The target is the ribonuclease P protein component from Lentisphaerota.

Target sequence: MEHFAGSHNVSTGLDGRILKQTLTEHDKLKLKSDFMLVREKGKKQTSPFAVLLYLVPDGNQSLDSVKCGIICSRRFDRRAVRRNRARRLLWESFRLMKQRIMPCQMIFIPRREILNARMQDVAVQMEMMFFRAKILMHSQK

Starting nanobody, numbered sequentially along the chain: QVQLVETGGGLVQPGGSLRLSCTASGFTLYDYNVTWYRQAPGKQRELVAVIRKGSDNTNYTDSVRGRFTISRDNTKNMVYLQMNSLKPEDTAVYYCNVSSRKSWGQGTQVTVSS

Computed backbone of the complex, before any changes:
């Protein structure tokens, strides 16, 4: 069970209430069929650290939020500690940005270079991929 | 009873404007992402615009960016789609939906023709 700990994961909403930015099961792409659909029909963006596959809803289904998955098999690296680091960098970067992403389904596939990256560098490249994919939400002020 | 109703469609000449309305009963639109979709004859329904729950943050598909504006009026529990500089390719039935709902309303027809 994930708790809303009072760490760097907390943000404040429009009315001063604490907004939940922790990752939950609601944020995750869960079904194997959904992974297959995104891989088959999704669009692609690339960065030095990861490939993004994403599928914007076409109206046959309605999503209430962005759903994200990561594909990081032994083909990426045989050592579990390295695979876990890659997953952590991607999940942390996504978690901080998920409120800014329009409803869609997405998959990240890490590239080897991510193992030498800082979280800040991964987050910048992730945001650039979202920008090029045109899936960032914008204020209309 | 939970309902979403689209209104405001019609026949308009190219370059014209229309304002579509999405009205909800039985729930508060501010608590949901509200999305406009459109479906032209023989084509799949496509996303047009979205406004994020609890905010005025928006996004648009490329073909309407700069011409269409999604907005909401929370005192009336309504979401609008202001459509300017309309083109024949904007001709479609327009639907609003909330992101967790799986059914569609009747939609509202927009026809852009000279």
């Amino acid at each position: 069970m994930e708790h809303f700990a009072g760490s760097h994961n907390v943000s404040t909403g429009l009315d001063g209430r604490i907004l939940k930015q922790t990752l939950t099961e609601h944020d995750k792409l869960k079904l194997k069929s959904d992974f297959m659909l995104v891989r088959e029909k999704g669009k692609k963006q690339t960065s030095p650290f990861a490939v993004l596959l994403y599928l914007v809803p076409d109206g046959n289904q309605s999503l209430d939020s962005v759903k994200c998955g990561i594909i990081c098999s032994r083909r990426f690296d045989r050592r579990a500690v390295r695979r876990n680091r890659a997953r952590r960098l991607l999940w942390e970067s996504f978690r901080l940005m998920k409120q800014r992403i329009m409803p869609c389904q997405m998959i990240f596939i890490p590239r080897r270079e991510i193992l030498n990256a800082r979280m800040q560098d991964v987050a910048v490249q992730m945001e650039m991929m979202f920008f090029r994919a045109k899936i960032l939400m914008h204020s209309q002020k | 009873q939970v309902q979403l109703v689209e209104t405001g469609g019609g026949l308009v000449q190219p370059g014209g404007s229309l304002r579509l309305s999405c009205t909800a009963s039985g729930f508060t639109l501010y608590d949901y992402n509200v999305t406009w979709y459109r479906q032209a004859p023989g084509k799949q329904r496509e996303l047009v615009a979205v406004i994020r729950k609890g905010s005025d943050n928006t996004n648009y598909t490329d073909s309407v960016r700069g011409r269409f504006t999604i907005s909401r009026d929370n005192t009336k529990n309504m979401v609008y789609l202001q459509m300017n500089s309309l083109k024949p390719e904007d001709t479609a039935v327009y639907y609003c939906n909330v992101s967790s709902r799986k059914s569609w309303g009747q939609g509202t027809q927009v026809t852009v023709s000279s």

Every structure and every change in binding described here is a computer prediction, not a measurement.

What happens when the binder takes N33Y/R52K, in CDR1 and CDR2 respectively? It is predicted to bind much more tightly, and this design becomes the reference, the running best on which further replacements are made. Asn33 hydrogen-bonds to the backbone of the target's Asp64, whereas Tyr33 rests against the target's Pro103. Lys52 keeps the arginine's hydrogen bond to the backbone of the target's Gln99 but gives up its other contacts with Gln99 and Met137. The binder's Thr58 also loses a hydrogen bond to the target's Gln140. An aromatic ring suits proline's nonpolar surface, which may outweigh these losses, but neither replacement can be credited separately.

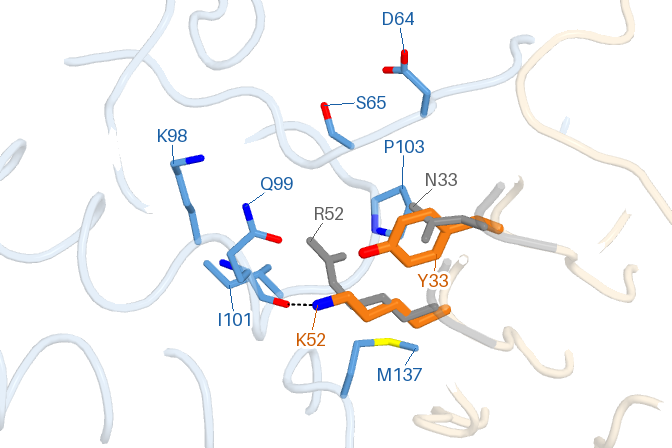
N33Y/R52K near the target's Asp64, Gln99, Pro103 and Met137, with old side chains in gray, new ones in orange and target residues in blue. The close-ups each come from a single predicted structure, whose polar contacts are dashed; the description keeps to bonds found in a majority of the models.

How does the binder respond to S99Y in CDR3? The modelled interaction gets weaker. Ser99 touches the target's Asp64 and makes a backbone hydrogen bond to its Ser62. Tyrosine exchanges these for contact with the target's Pro57, Leu63 and Pro103, while the binder's Leu47 and Asn59 come away from the target's Met102. The bulky ring may be displacing useful packing nearby.

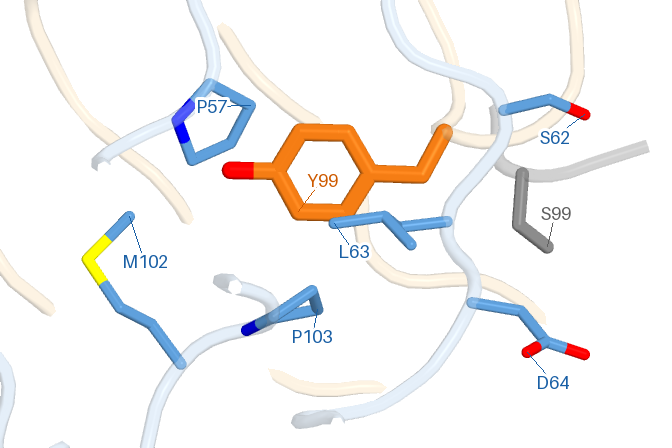
S99Y beside the target's Pro57, Ser62, Leu63, Asp64 and Pro103.

What does N57L do in CDR2? Predicted binding stays about the same, so the reference stands. Like asparagine, leucine lies against the target's Met137 and His138. It also reaches Ser139, and the binder's Lys52 adds a hydrogen bond to the target's Gln99, but the extra contacts bring no clear benefit.

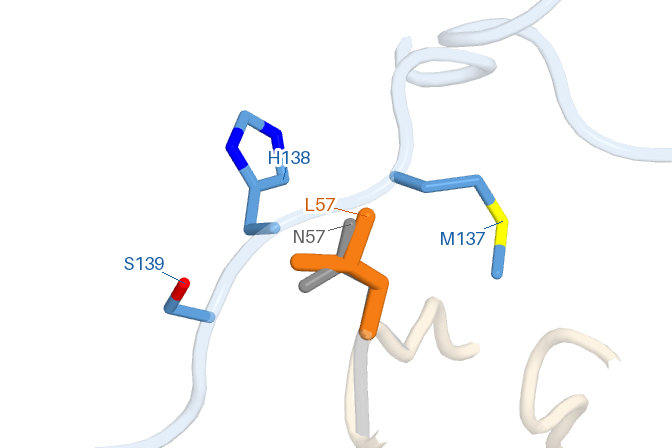
N57L with the target's Met137, His138 and Ser139.

And what of T58D, at the neighboring position? The result is a large predicted loss. Thr58 forms a backbone-to-backbone hydrogen bond with the target's His138 and leans on its Gln140. With aspartate, the model finds no reliable placement for the binder. Where two backbones run this close, a charged group that must shed water may be hard to accommodate.

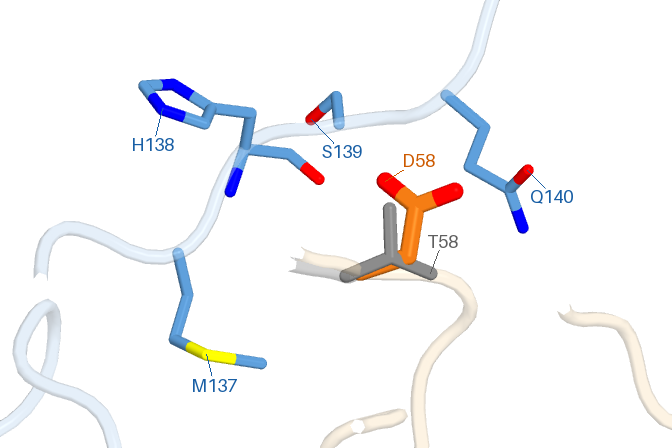
T58D overlaid on the earlier design's pose, near the target's His138 and Gln140.

Does S99A make a difference in CDR3? The modelled interaction is essentially unchanged, and the replacement is not kept. Alanine loses the backbone hydrogen bond to the target's Ser62, stays against Asp64 and picks up Leu63. The serine hydroxyl appears dispensable, and a small side chain seems to fit better than tyrosine.

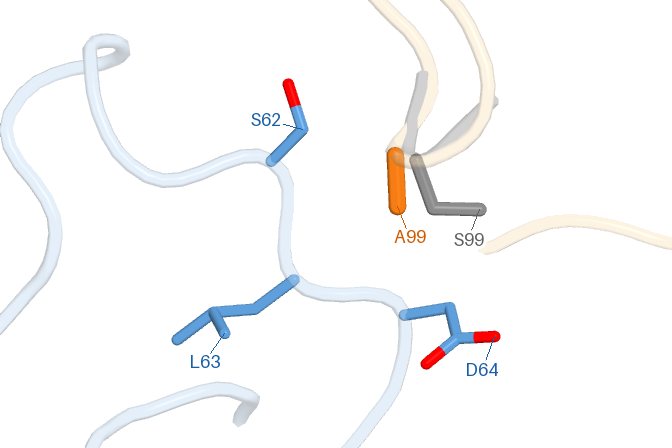
S99A next to the target's Ser62, Leu63 and Asp64.

What follows from Y33R/T58L, in CDR1 and CDR2? The binder is predicted to bind far more weakly. In the reference, Tyr33 covers the target's Pro103 and Thr58 lies along its His138 and Gln140. The variant has no dependable docking arrangement, so its contacts cannot be read, and this trial alone cannot say which replacement is responsible.

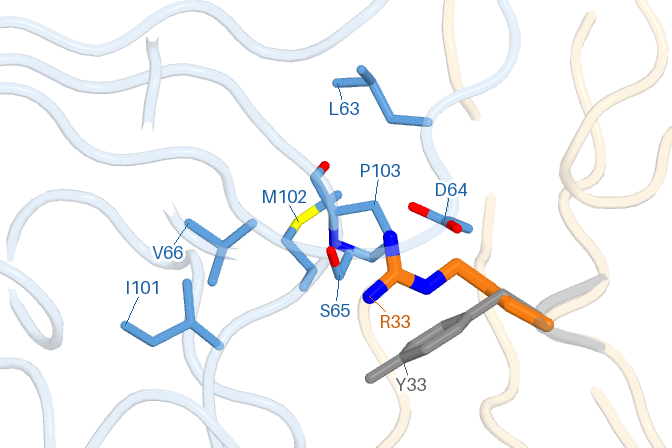
Y33R overlaid on the earlier design's pose, near the target's Asp64, Met102 and Pro103.

What does T58L do by itself? It gives a large predicted loss, and the binder's position on the target is again uncertain. This replacement is enough to account for the previous result, leaving the effect of Arg33 unknown. Leucine is uncharged, so charge cannot be the whole problem at position 58. Both leucine and aspartate branch farther from the backbone than threonine, and may crowd the pairing with the target's His138.

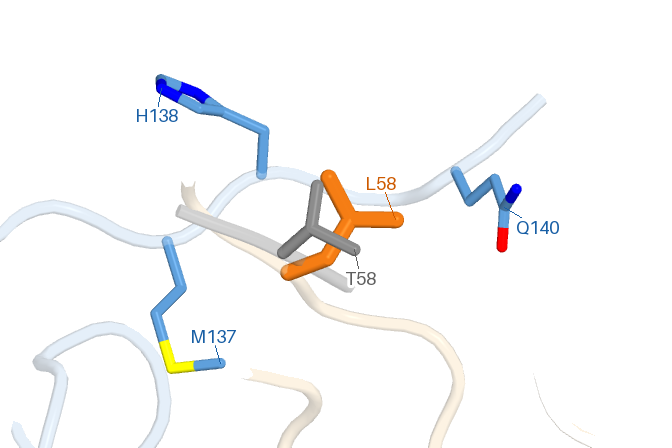
T58L beside the target's Met137, His138 and Gln140.

How does a negative charge fare in CDR2 with N57E? There is no appreciable change in predicted binding, and the reference stays. Glutamate touches the target's Met137 and His138 just as asparagine does. With amide, nonpolar and acidic side chains faring alike, position 57 is probably partly exposed to water.

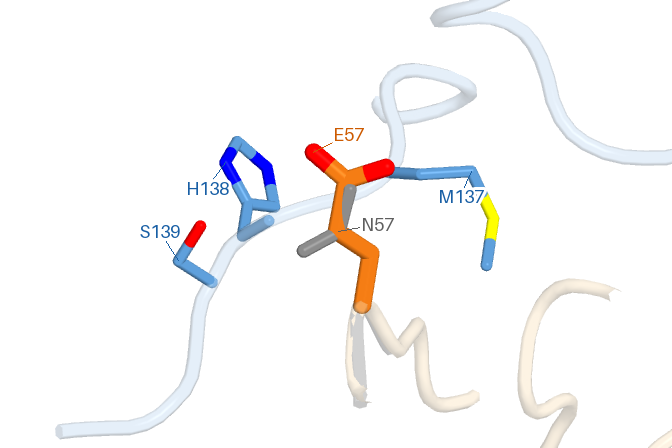
N57E with the target's Met137, His138 and Ser139.

What comes of N59I/V98Y, in CDR2 and CDR3? The modelled interaction gets much weaker. The binder's Asn59 touches the target's Met102 and hydrogen-bonds to the backbone of Lys134 and Leu136. Isoleucine lies against Met102 and the stretch from Lys134 to Met137, but its side chain cannot make those bonds. Val98 has no lasting target contact, and Tyr98 only grazes the target's Asp64. Elsewhere, the binder's Lys52 gains contacts while its Leu47, Val50 and Asn57 lose some. Leaving target backbone groups without partners is a plausible cost, though the tyrosine may contribute too.

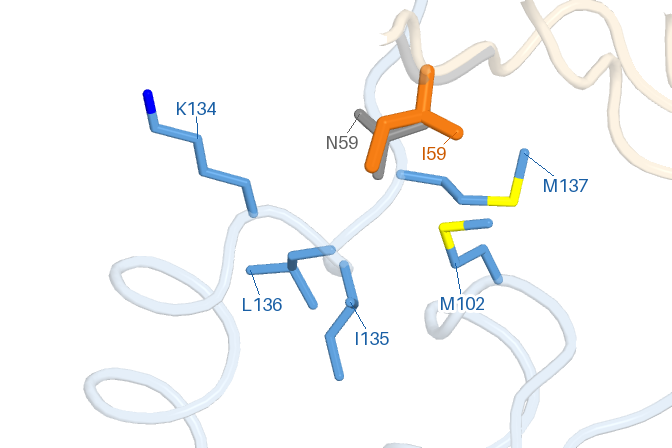
N59I against the target's Met102 and Lys134 through Met137.

What is the effect of V50G in CDR2? Predicted binding falls sharply. Val50 sits against the target's Met102 and Met137, and with glycine the model cannot settle on a complex. Removing the side chain probably leaves a hole between these nonpolar methionines, and may loosen the binder's own strand.

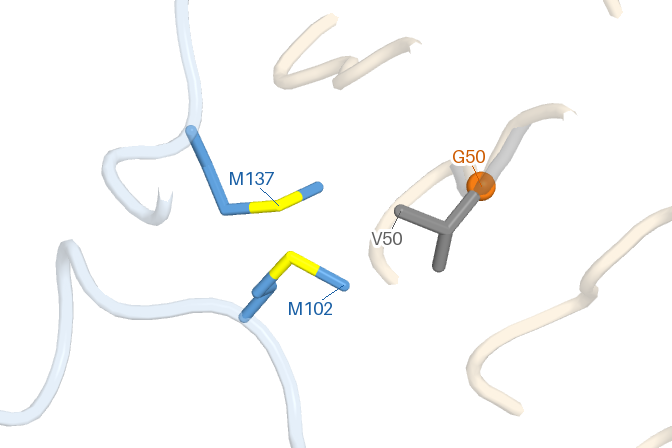
V50G overlaid on the earlier design's pose, by the target's Met102 and Met137.

Where does Y33A/V50W/K52A, spanning CDR1 and CDR2, lead? It leads to a large predicted loss, with no trustworthy bound structure. The alanines remove the ring that meets the target's Pro103 and the side chain that bonds to its Gln99 backbone. Tryptophan puts much more bulk where valine meets the methionines. Any of these could be costly, and their effects cannot be separated.

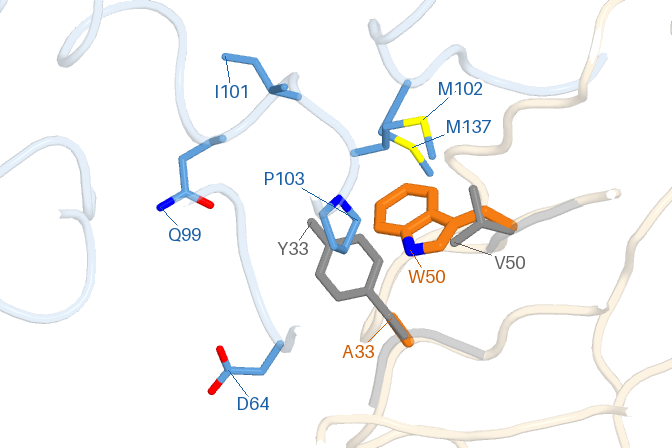
V50W and Y33A overlaid on the earlier design's pose, near the target's Met102, Pro103 and Met137.

How does T58A play out in CDR2? The design is predicted to bind more tightly and becomes the reference. Alanine preserves the backbone pairing with the target's His138 and the contact with its Gln140, and the binder's framework residue Leu47 now reaches the target's Pro57. Taken with aspartate and leucine, this suggests a cramped site where a small side chain lets the backbones meet comfortably.

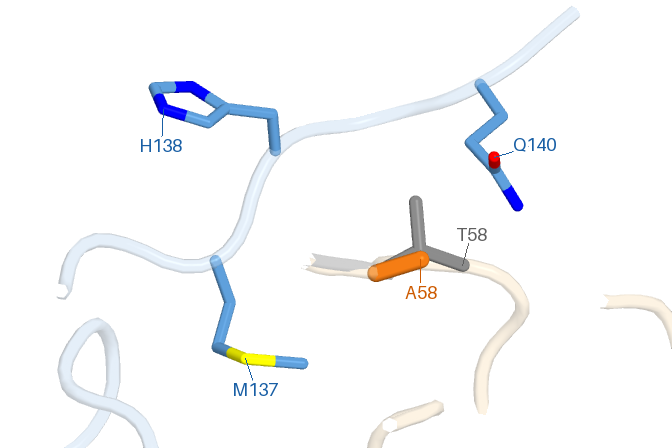
T58A beside the target's Met137, His138 and Gln140.

What about V50N/N57L, both in CDR2? The modelled interaction weakens. Asn50 only brushes the target's Met102, Pro103 and Met137, and Leu57 trades the target's Met137 for Ser139. The binder's Tyr33 and Lys52 gain contacts, but its Leu47 leaves the target's Val56, Pro57 and Met102. Since N57L was neutral in an earlier background, the likelier cause is the polar asparagine in a nonpolar patch.

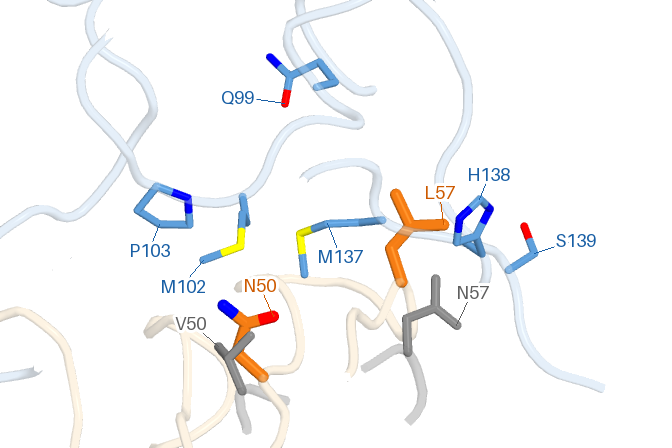
V50N/N57L near the target's Met102, Pro103, Met137, His138 and Ser139.

What happens with N57S in CDR2 together with S99G/R101K in CDR3? This gives a predicted gain, and all three are carried forward. Ser57 only skims the target's Met137 through Ser139. Gly99 keeps the backbone hydrogen bond to the target's Ser62 but leaves Asp64, and Lys101 lacks even the arginine's faint contact with Ser62. The binder's Tyr33 gains the target's Met137 and its Tyr37 bonds to the backbone of the target's Gly59, while Leu47 loses Met102. The replaced residues' own contacts do not explain the gain, and none can be singled out.

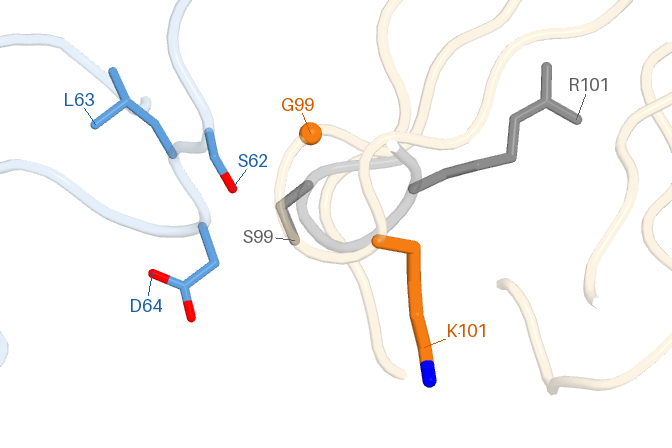
S99G/R101K beside the target's Ser62, Leu63 and Asp64.

How does S57L fare in this setting? The modelled interaction gets stronger, making this design the reference. Leucine settles against the target's His138 and Ser139, which serine hardly reaches. The binder's Arg45 meets the target's Gly59 and its Leu47 regains Met102, although Gly99 loses its bond to the target's Ser62. Leucine probably supplies packing that serine is too short to offer. Its earlier tie with asparagine involved a different comparison and background.

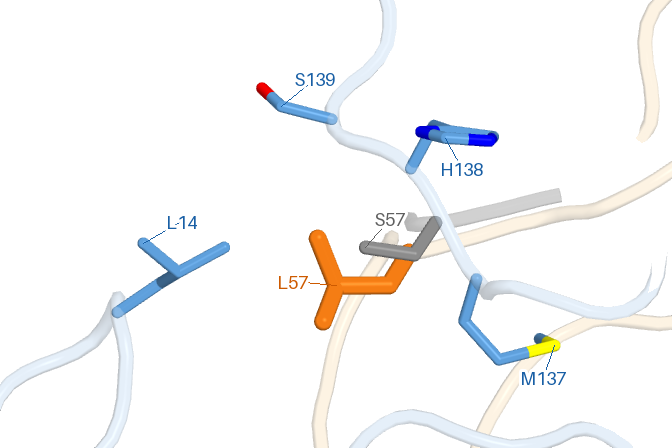
S57L with the target's Met137, His138 and Ser139.

What does Y30W do in CDR1? Predicted binding holds about level, so Tyr30 stays. Tyrosine only grazes the target's Arg17, and tryptophan makes no persistent contact. The position seems too peripheral for a larger ring to matter.

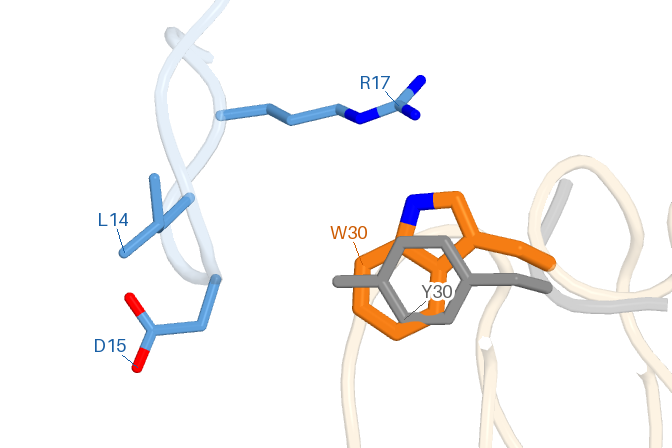
Y30W near the target's Leu14, Asp15 and Arg17.

The best design overall carries N33Y/R52K/N57L/T58A/S99G/R101K. It has a confidently modelled interface and is predicted to bind much more tightly than the starting nanobody.

Final sequence: QVQLVETGGGLVQPGGSLRLSCTASGFTLYDYYVTWYRQAPGKQRELVAVIKKGSDLANYTDSVRGRFTISRDNTKNMVYLQMNSLKPEDTAVYYCNVGSKKSWGQGTQVTVSS

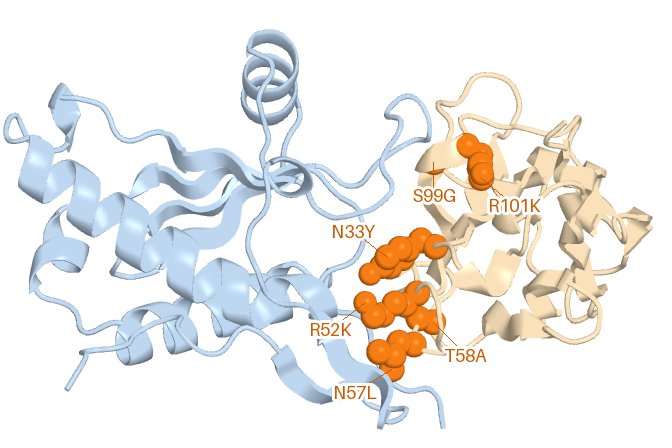
The final complex, with the target in pale blue, the binder in pale orange and side chains that differ from the start as orange spheres.

The predictions favor a binder that covers the target's Met102, Pro103 and Met137 with nonpolar side chains and pairs with the backbone from Lys134 to His138. On the binder, that means valine at 50, a small residue such as alanine at 58, and asparagine at 59 to supply hydrogen bonds. Tyr33 and Lys52 are favored as a pair, meeting the target's Pro103 and Gln99. Position 57 is permissive, though leucine does better than serine, and position 99 suits a small residue. The framework contributes too, although it was never varied: Tyr37, Arg45, Leu47 and Trp104 meet the target's loop from Val56 to Asn60, and Asp62 forms a salt bridge with the target's Lys134.

The predictions disfavor glycine at binder position 50, aspartate or leucine at 58, and tyrosine at 99. Asparagine at 50 and isoleucine at 59 also look unfavorable, though each appears only in combination. Added contacts seem to be of little value when they cost the packing around the target's methionines or the bonds to its backbone.